Designing a nanobody against a Bacteroidota transcriptional regulator

The target is a transcriptional regulator from an unclassified Bacteroidota bacterium, or possibly one domain of it.

Target sequence: MEDTQQEVEFSGPYESAFDVLEDPDRTANLKVRSKLMRRLDDYLREEGLTQEEAADRLNVPQSRISFLVNGKISKFTIDYLLNMCTRAGIEVDVTFRGSRAADPPQ

The binder is a nanobody of 116 residues, starting from this sequence: EVQLVESGGGLVQAGGSLGLSCSASGLTVSRIANGWYRQAPGKQREFVARIAEKGKTKYADTVKGRFTISRDNAKNTVYLQMNSLKPEDTAVYYCSSNYRASTPYWGQGTLVTVSS

Folding the sequences together gives this model.
């Protein structure tokens, strides 16, 4: 779902990790997507699947396998990547680090 | 230029053994996934065996316990040892190589005929 403001939209072919680093909210999202994509790429290397076999195993179009192995992070949402992990039998655990909040005011 | 060349095919009696080789040039077999597929006349090409980049192997159920995939990194060659052959193993055997989950490179195939 697009949460469109009237004047804001992404540029198409130049979207990259550098483009998203100018938006702190998307930077946090980017970190999670990158981690999931790396784990899925490791899975594909471990299995030795062809593009067609991987697409079938993960129940996605072959173009999505190509995007994954080529690091096209803008083509994925966290939801999409998490579903791929589930289909691969990859358990995803979420942990939180303690806050780095400043000391309480004196 | 990438080339994959299969050899070792031929005629063998049921119960016999045959070793196939796939010599690679233009790629390094130790850094990629390698596989064997086969196609019998009038049938779709089917998976036989694969060895992943890091060495994990997988076999089709119909060949488990009879076939063994391996590779010799020094010779840049992938092998398929086929034991206890059956007439239903008759097919053209193709070797394949793919980096990650890419579209594979294919060899030209070698014919294996298993007579009863």
């Amino acid at each position: 779902m697009e949460d469109t403001q009237q004047e804001v939209e992404f540029s198409g072919p130049y979207e990259s990790a550098f483009d998203v680093l100018e938006d702190p909210d998307r930077t946090a999202n980017l970190k999670v997507r990158s981690k999931l994509m790396r784990r899925l790429d490791d899975y594909l290397r471990e299995e030795g699947l062809t593009q067609e076999e991987a697409a079938d195993r993960l129940n996605v179009p072959q173009s999505r396998i190509s995007f994954l192995v080529n690091g096209k992070i803008s083509k994925f949402t966290i939801d999409y990547l998490l579903n791929m992990c589930t289909r691969a039998g990859i358990e995803v655990d979420v942990t939180f680090r303690g806050s780095r909040a400043a000391d309480p005011p004196q | 230029e990438v080339q994959l060349v299969e050899s070792g095919g031929g005629l063998v009696q049921a119960g016999g053994s045959l070793g196939l080789s796939c010599s690679a040039s233009g790629l390094t077999v130790s850094r990629i996934a390698n596989g064997w597929y086969r196609q019998a006349p009038g049938k779709q090409r089917e998976f036989v065996a694969r060895i992943a980049e890091k060495g994990k192997t997988k076999y089709a159920d119909t060949v488990k316990g009879r076939f063994t995939i391996s590779r010799d990194n020094a010779k840049n060659t992938v092998y398929l040892q086929m034991n206890s052959l059956k007439p239903e193993d008759t097919a053209v055997y193709y070797c394949s190589s793919n980096y990650r989950a890419s579209t594979p490179y294919w060899g030209q195939g070698t014919l294996v005929t298993v007579s009863s």

The site on the target comprises the helical residues Asp41, Leu44, Arg45, Glu46, Glu47, Gln51, Glu53, Arg57, Ile65 and Val69, together with a loop formed by Gly48, Leu49 and Thr50. Numbering runs sequentially along each chain and follows no antibody scheme. All structures and binding effects described here are computed, and none has been measured.

Each mutant carries one edit to the binder and is compared with the template, meaning the best design up to that point.

What consequence does S102N, in CDR3, have for binding? Prediction: binding becomes weaker. The binder's Ser102 forms a backbone-to-backbone hydrogen bond with the target's Gln51. With asparagine, the complex cannot be modelled reliably. The larger side chain may be hard to accommodate where the two backbones meet.

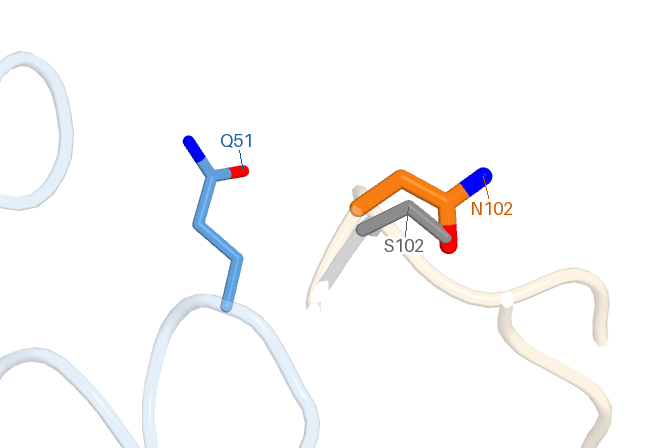
S102N beside the target's Gln51, with the old side chain gray, the new one orange and the target's residues blue. The close-ups each come from a single predicted structure, whose polar contacts are dashed; the discussion ignores those that don't recur across predictions.

Does the A101P mutant, also in CDR3, outperform the template? Prediction: no, it underperforms. The binder's Ala101 rests against the target's Leu44 and makes its own backbone hydrogen bond with Gln51. The mutant has no dependable binding arrangement. Proline lacks an amide hydrogen and restricts the backbone, so it plausibly disturbs this close fit.

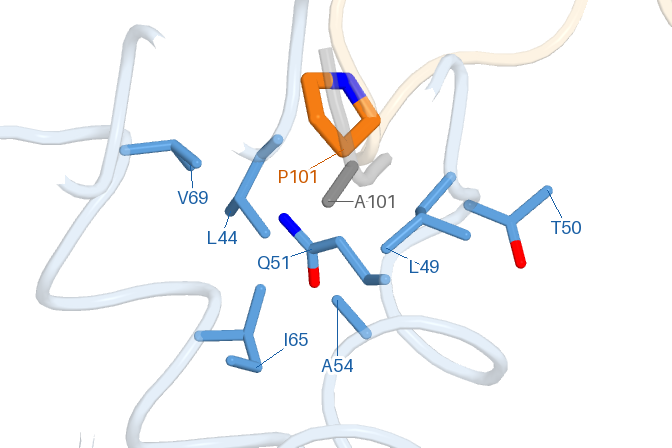
A101P among the target's Leu44, Gln51, Ile65 and Val69.

Is A33P, in CDR1, good or bad for binding? Prediction: bad. The binder's Ala33 lies against the target's Gly48, and with proline the binder's placement becomes uncertain. Glycine lets a partner come very close, and a rigid ring may spoil that approach or strain the binder's own backbone.

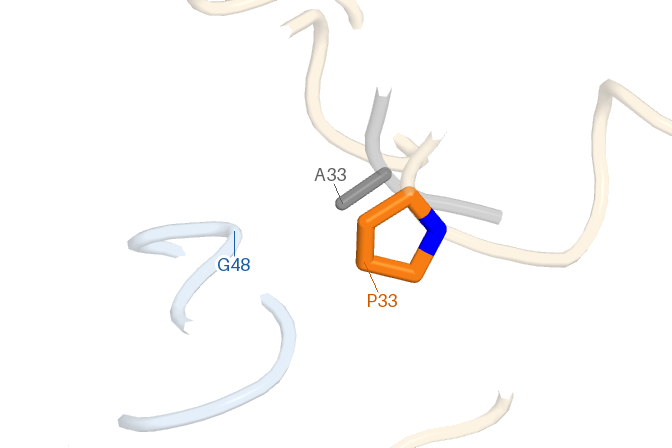
A33P next to the target's Gly48.

Does N98H, in CDR3, do anything to binding at all? Prediction: yes, it strengthens it. The binder's Asn98 hydrogen-bonds to the backbone of the target's Leu49 and touches Thr50. Histidine bonds to the Gly48 backbone instead and lies along Gly48, Leu49 and Thr50. Elsewhere, the binder's Arg100 settles against the target's Asp41, while its Thr103 loses a hydrogen bond to Gln51. A flat, polar ring seems to cover this loop more fully, and N98H joins the template.

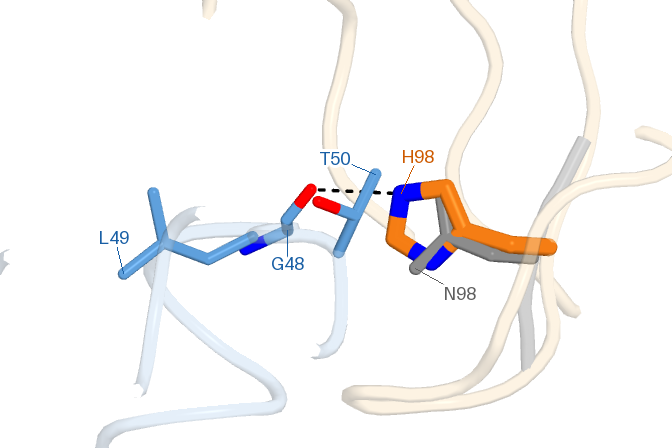
N98H against the target's Gly48, Leu49 and Thr50.

How does S102G affect binding? Prediction: binding is essentially unchanged. Glycine keeps the backbone hydrogen bond that the binder's serine makes with the target's Gln51. This suggests that the main chain does the work here and the hydroxyl is dispensable. The template keeps serine.

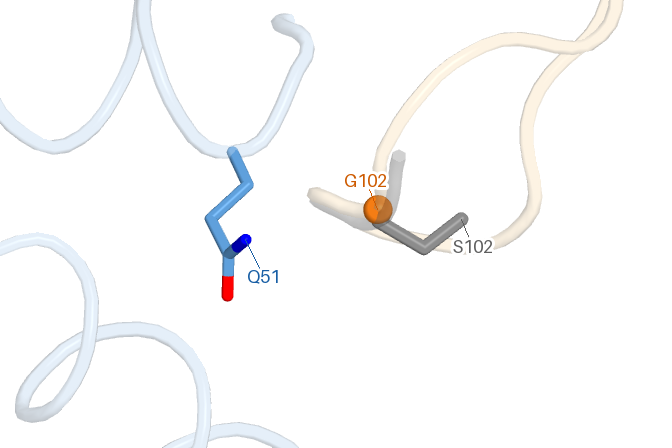
S102G beside the target's Gln51.

Does the K58H mutant, in CDR2, bind better than the template? Prediction: yes, it does. The binder's Lys58 has no lasting contact with the target. Histidine hydrogen-bonds to the backbone of the target's Glu46 and Glu47 and leans on Glu47. Carbonyls at the end of a helix are often free to accept hydrogen bonds, and a compact ring may engage them more steadily than a flexible lysine. K58H is carried forward.

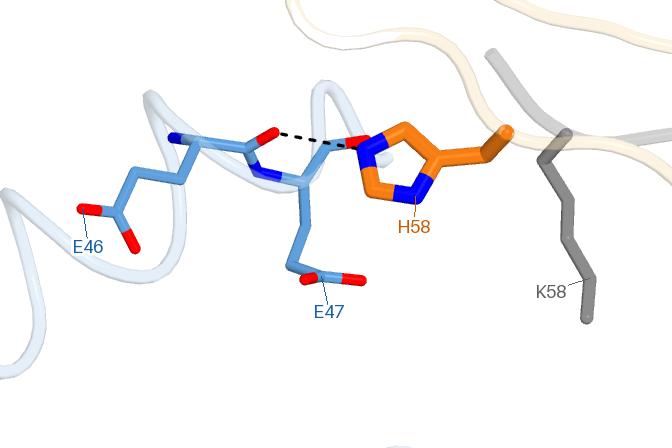
K58H near the target's Glu46 and Glu47.

Good or bad for binding: I32N, in CDR1? Prediction: good. Neither isoleucine nor asparagine touches the target consistently, and the only interface change is that the binder's Arg100 stops resting on the target's Asp41. The contacts do not explain the gain. I32N enters the template.

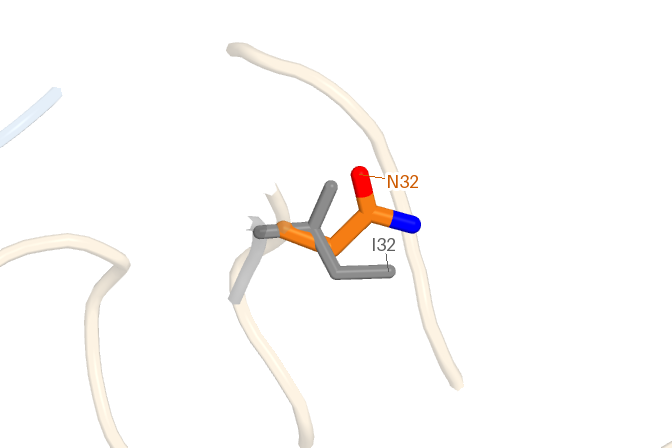
I32N, with no target residue close enough to be drawn.

Does A101F make any difference to binding? Prediction: yes, it weakens it greatly. Where the binder's alanine touches the target's Leu44, phenylalanine also reaches Thr50, Gln51, Ala54, Ile65 and Val69, and the binder's Arg50 gains contact with Leu49. However, the binder's Arg100 loses its hydrogen bond to the Val69 backbone, and Ser102 loses its bond with Gln51. The ring probably wedges CDR3 out of position, a reminder that more contact need not mean a better fit.

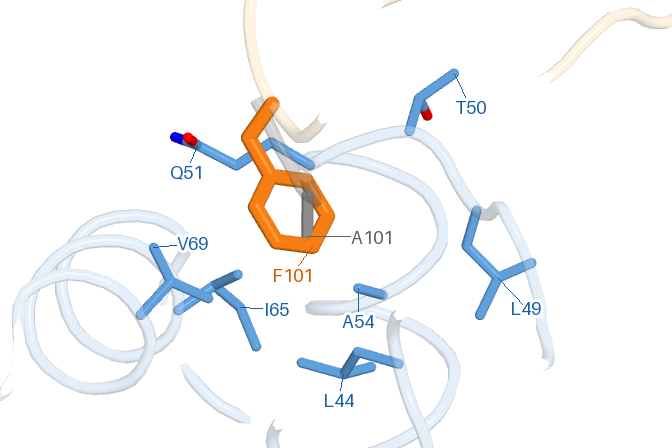
A101F among the target's Leu44, Thr50, Gln51, Ala54, Ile65 and Val69.

What consequence does S102F have for binding? Prediction: binding becomes much weaker. Serine's backbone bond with the target's Gln51 gives way to phenylalanine lying on Val69. The binder's Ala101 picks up a hydrogen bond to Gln51 and its Arg50 meets Leu49, but its Ala52 and His58 let go of Glu46, and its Arg100 no longer rests on Val69. Taken with asparagine and glycine, this suggests that position 102 has room for little more than serine.

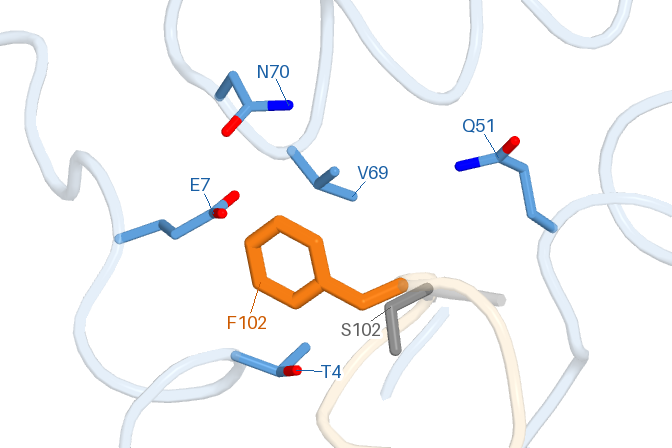
S102F near the target's Gln51 and Val69, with the old binder laid onto the new pose.

Does the R50Y mutant, in CDR2, outperform the template? Prediction: no, it falls far short. The binder's Arg50 hydrogen-bonds to the backbone of the target's Glu47 and lies across Glu47 and Gly48, despite the like charge of the target's Arg57 nearby. With tyrosine, no reliable complex emerges. A stiff, neutral ring probably cannot replace arginine's reach and positive charge on this largely acidic patch.

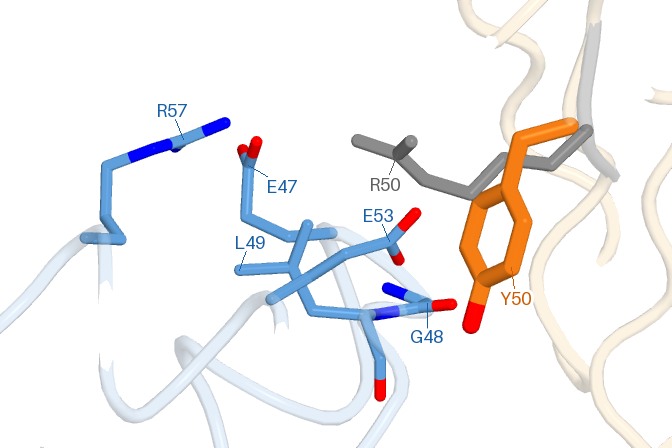
R50Y laid onto the earlier design's pose, near the target's Glu47, Gly48, Glu53 and Arg57.

Is A52N, in CDR2, good or bad for binding? Prediction: neither. The binder's Ala52 touches the target's Glu46. Asparagine hydrogen-bonds to the backbone of Arg45 and Glu46, but the binder's His58 loses its bonds to Glu46 and Glu47. The gain and loss appear to cancel, and alanine stays.

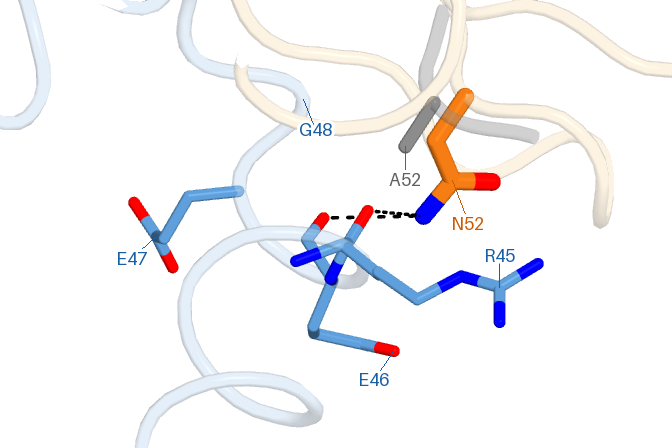
A52N beside the target's Arg45, Glu46 and Glu47.

Does A52V do anything to binding at all? Prediction: not really, it is neutral. Valine trades alanine's contact with the target's Glu46 for a light brush along Arg45 to Gly48. The binder's Arg50 shifts away from the target's Arg57 and stops resting on Glu47, bonding to the Gly48 backbone and touching Leu49. A modest increase in size seems tolerable but unrewarded, so the template is unchanged.

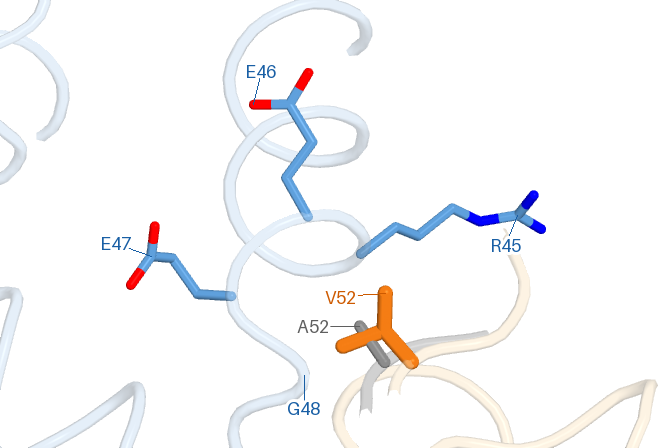
A52V facing the target's Arg45, Glu46, Glu47 and Gly48.

How does A52H affect binding? Prediction: binding becomes much weaker. Beyond alanine's contact with the target's Glu46, histidine presses on Arg45 and hydrogen-bonds to its backbone, while the binder's Arg50 gains a bond to the Gly48 backbone. These additions do not account for the loss. Since asparagine and valine are tolerated, the ring may simply be too large.

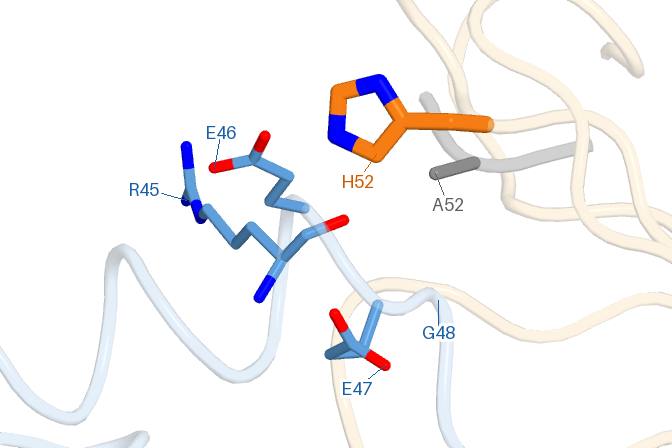
A52H against the target's Arg45 and Glu46.

Does the T103I mutant, in CDR3, bind better than the template? Prediction: no, they perform alike. The binder's Thr103 only grazes the target's Gln51, and isoleucine sits more fully against it. Extra hydrophobic contact with a polar residue apparently offers little, and threonine remains.

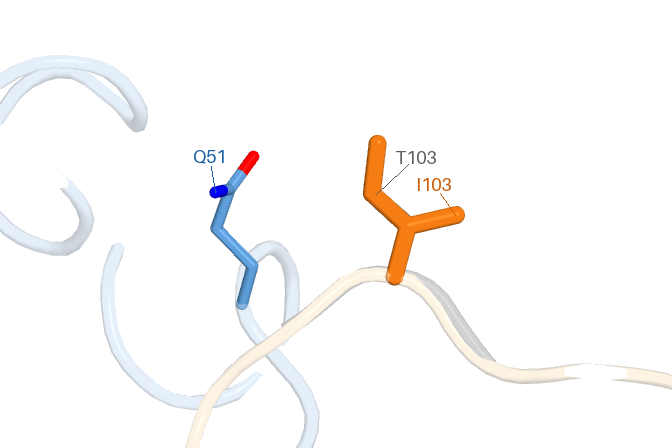
T103I next to the target's Gln51.

Good or bad for binding: R100H, in CDR3? Prediction: good. The binder's Arg100 forms a salt bridge with the target's Asp41, touches Arg45 and Val69, and bonds to the Val69 backbone, but it brings its positive charge close to that of Arg45. Histidine hydrogen-bonds to Asp41 and nestles against Asp41, Leu44, Arg45 and Val69, while the binder's Ala52 eases off Glu46. A snug, mostly neutral ring that avoids the repulsion seems worth more than the salt bridge. R100H joins the template.

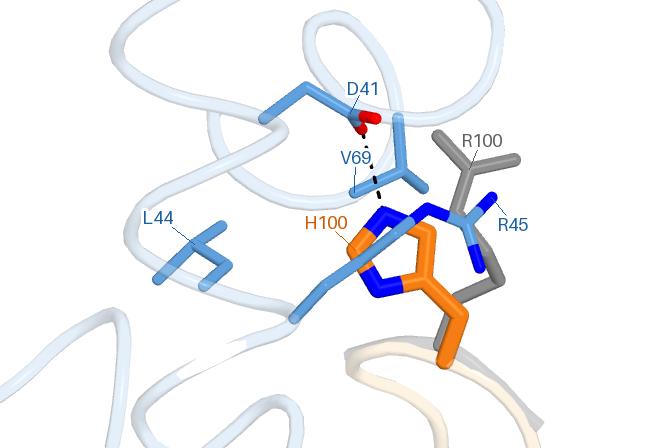
R100H among the target's Asp41, Leu44, Arg45 and Val69.

Does R50L make any difference to binding? Prediction: yes, it weakens it greatly. In this template, the binder's Arg50 forms a salt bridge with the target's Glu53 in addition to its contacts with Glu47 and Gly48. Leucine can offer neither charge nor a side-chain hydrogen bond, and the mutant finds no convincing position on the target. As with tyrosine, losing the long, charged side chain is the likely cause.

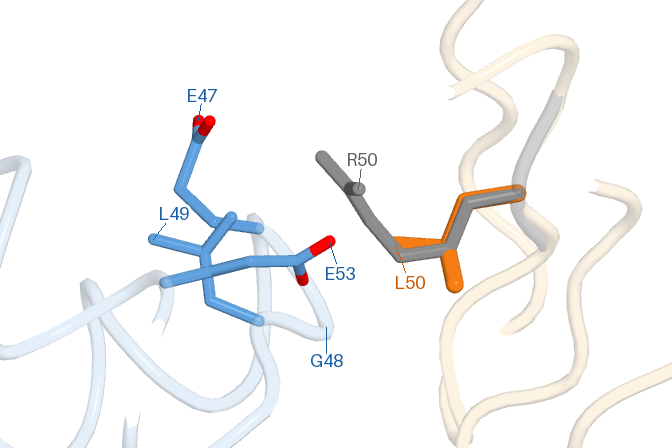
R50L laid onto the earlier design's pose, near the target's Glu47, Gly48 and Glu53.

What consequence does A101I have for binding? Prediction: binding becomes weaker. The binder's alanine now only skims the surrounding target residues, whereas isoleucine presses on Leu44, Gln51, Ile65 and Val69. The binder's Ala52 regains Glu46, but its Ser102 loses the backbone bond with Gln51 and its Arg50 loses the salt bridge to the target's Glu53. Like phenylalanine, isoleucine seems to fill this hollow at the expense of the backbone pairing.

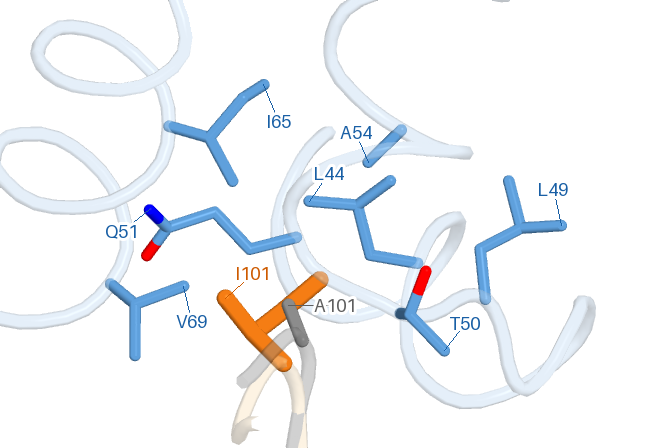
A101I among the target's Leu44, Gln51, Ile65 and Val69.

Does the H100Y mutant outperform the template? Prediction: no, it underperforms. Tyrosine keeps histidine's contacts with the target's Asp41, Leu44, Arg45 and Val69 and adds a hydrogen bond to Arg45. The binder's Ala101 also gains contact with Leu44 and a backbone bond with Leu49. Nothing in these contacts explains the decline, though the smaller ring may fit with less strain.

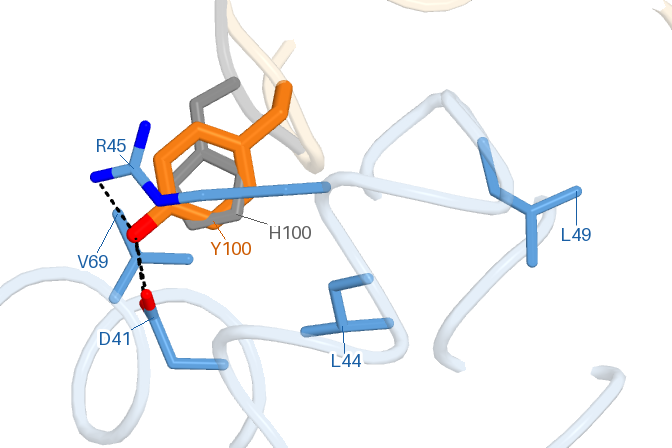
H100Y among the target's Asp41, Leu44, Arg45 and Val69.

Is A52E good or bad for binding? Prediction: very bad. The binder's Ala52 sits just at the edge of contact with the target's Arg45 to Gly48, and with glutamate the complex cannot be placed with confidence. The longer side chain may crowd the spot, as histidine seems to, and its negative charge is probably unwelcome beside the target's Glu46 and Glu47.

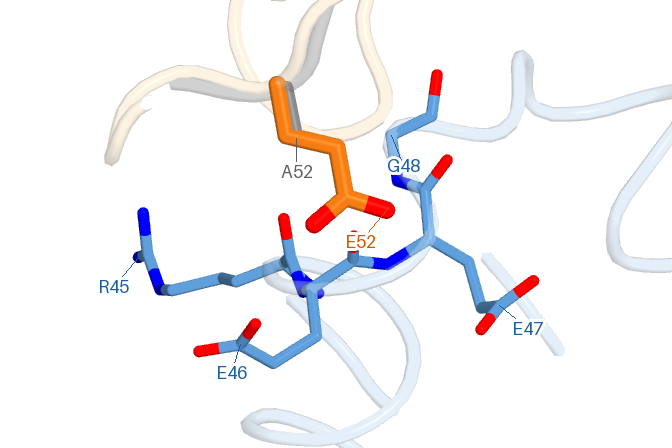
A52E laid onto the earlier design's pose, near the target's Arg45, Glu46, Glu47 and Gly48.

The best design overall combines I32N, K58H, N98H and R100H. It is predicted to bind far better than the starting nanobody, and its interface is modelled with confidence.

Final sequence: EVQLVESGGGLVQAGGSLGLSCSASGLTVSRNANGWYRQAPGKQREFVARIAEKGKTHYADTVKGRFTISRDNAKNTVYLQMNSLKPEDTAVYYCSSHYHASTPYWGQGTLVTVSS

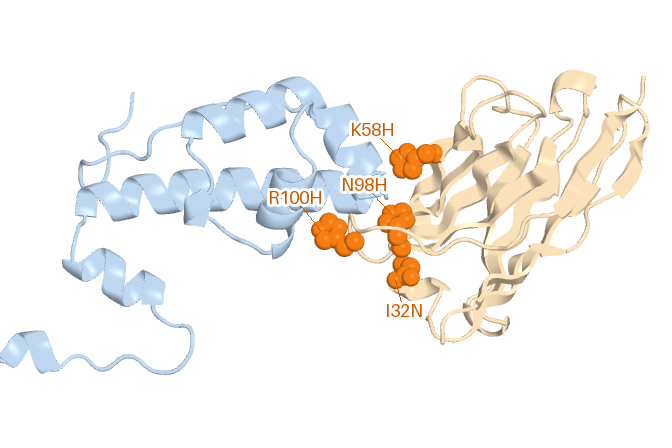
The whole final complex, with the target pale blue, the binder pale orange and the side chains that differ from the start as orange spheres.

What, then, does this target want from a binder? The predictions favor compact polar rings that both pack and hydrogen-bond: histidine at binder position 58 against the backbone of the target's Glu46 and Glu47, at 98 along its Gly48 to Thr50 loop, and at 100 among its Asp41, Leu44, Arg45 and Val69. They favor keeping arginine at binder position 50, where it reaches the target's Glu47 backbone and Glu53. Asparagine is preferred to isoleucine at 32, for reasons the contacts leave open.

Where the chains come closest, the predictions favor small residues: alanine at binder positions 33 and 101, and serine or glycine at 102, preserving the backbone bond with the target's Gln51. Position 52 accepts alanine, valine or asparagine, and 103 accepts threonine or isoleucine. The final model also has the binder's Tyr37 bonded to the target's Glu53, its Pro104 against the target's Thr50, and its own Glu53 in a salt bridge with the target's Arg45, though no mutant tests these positions.

The predictions argue against proline at binder positions 33 and 101, larger side chains at 101 and 102, histidine or glutamate at 52, tyrosine or leucine at 50, and tyrosine in place of histidine at 100. Above all, they discourage adding bulk for the sake of extra contact when it costs the hydrogen bonds to the target's backbone.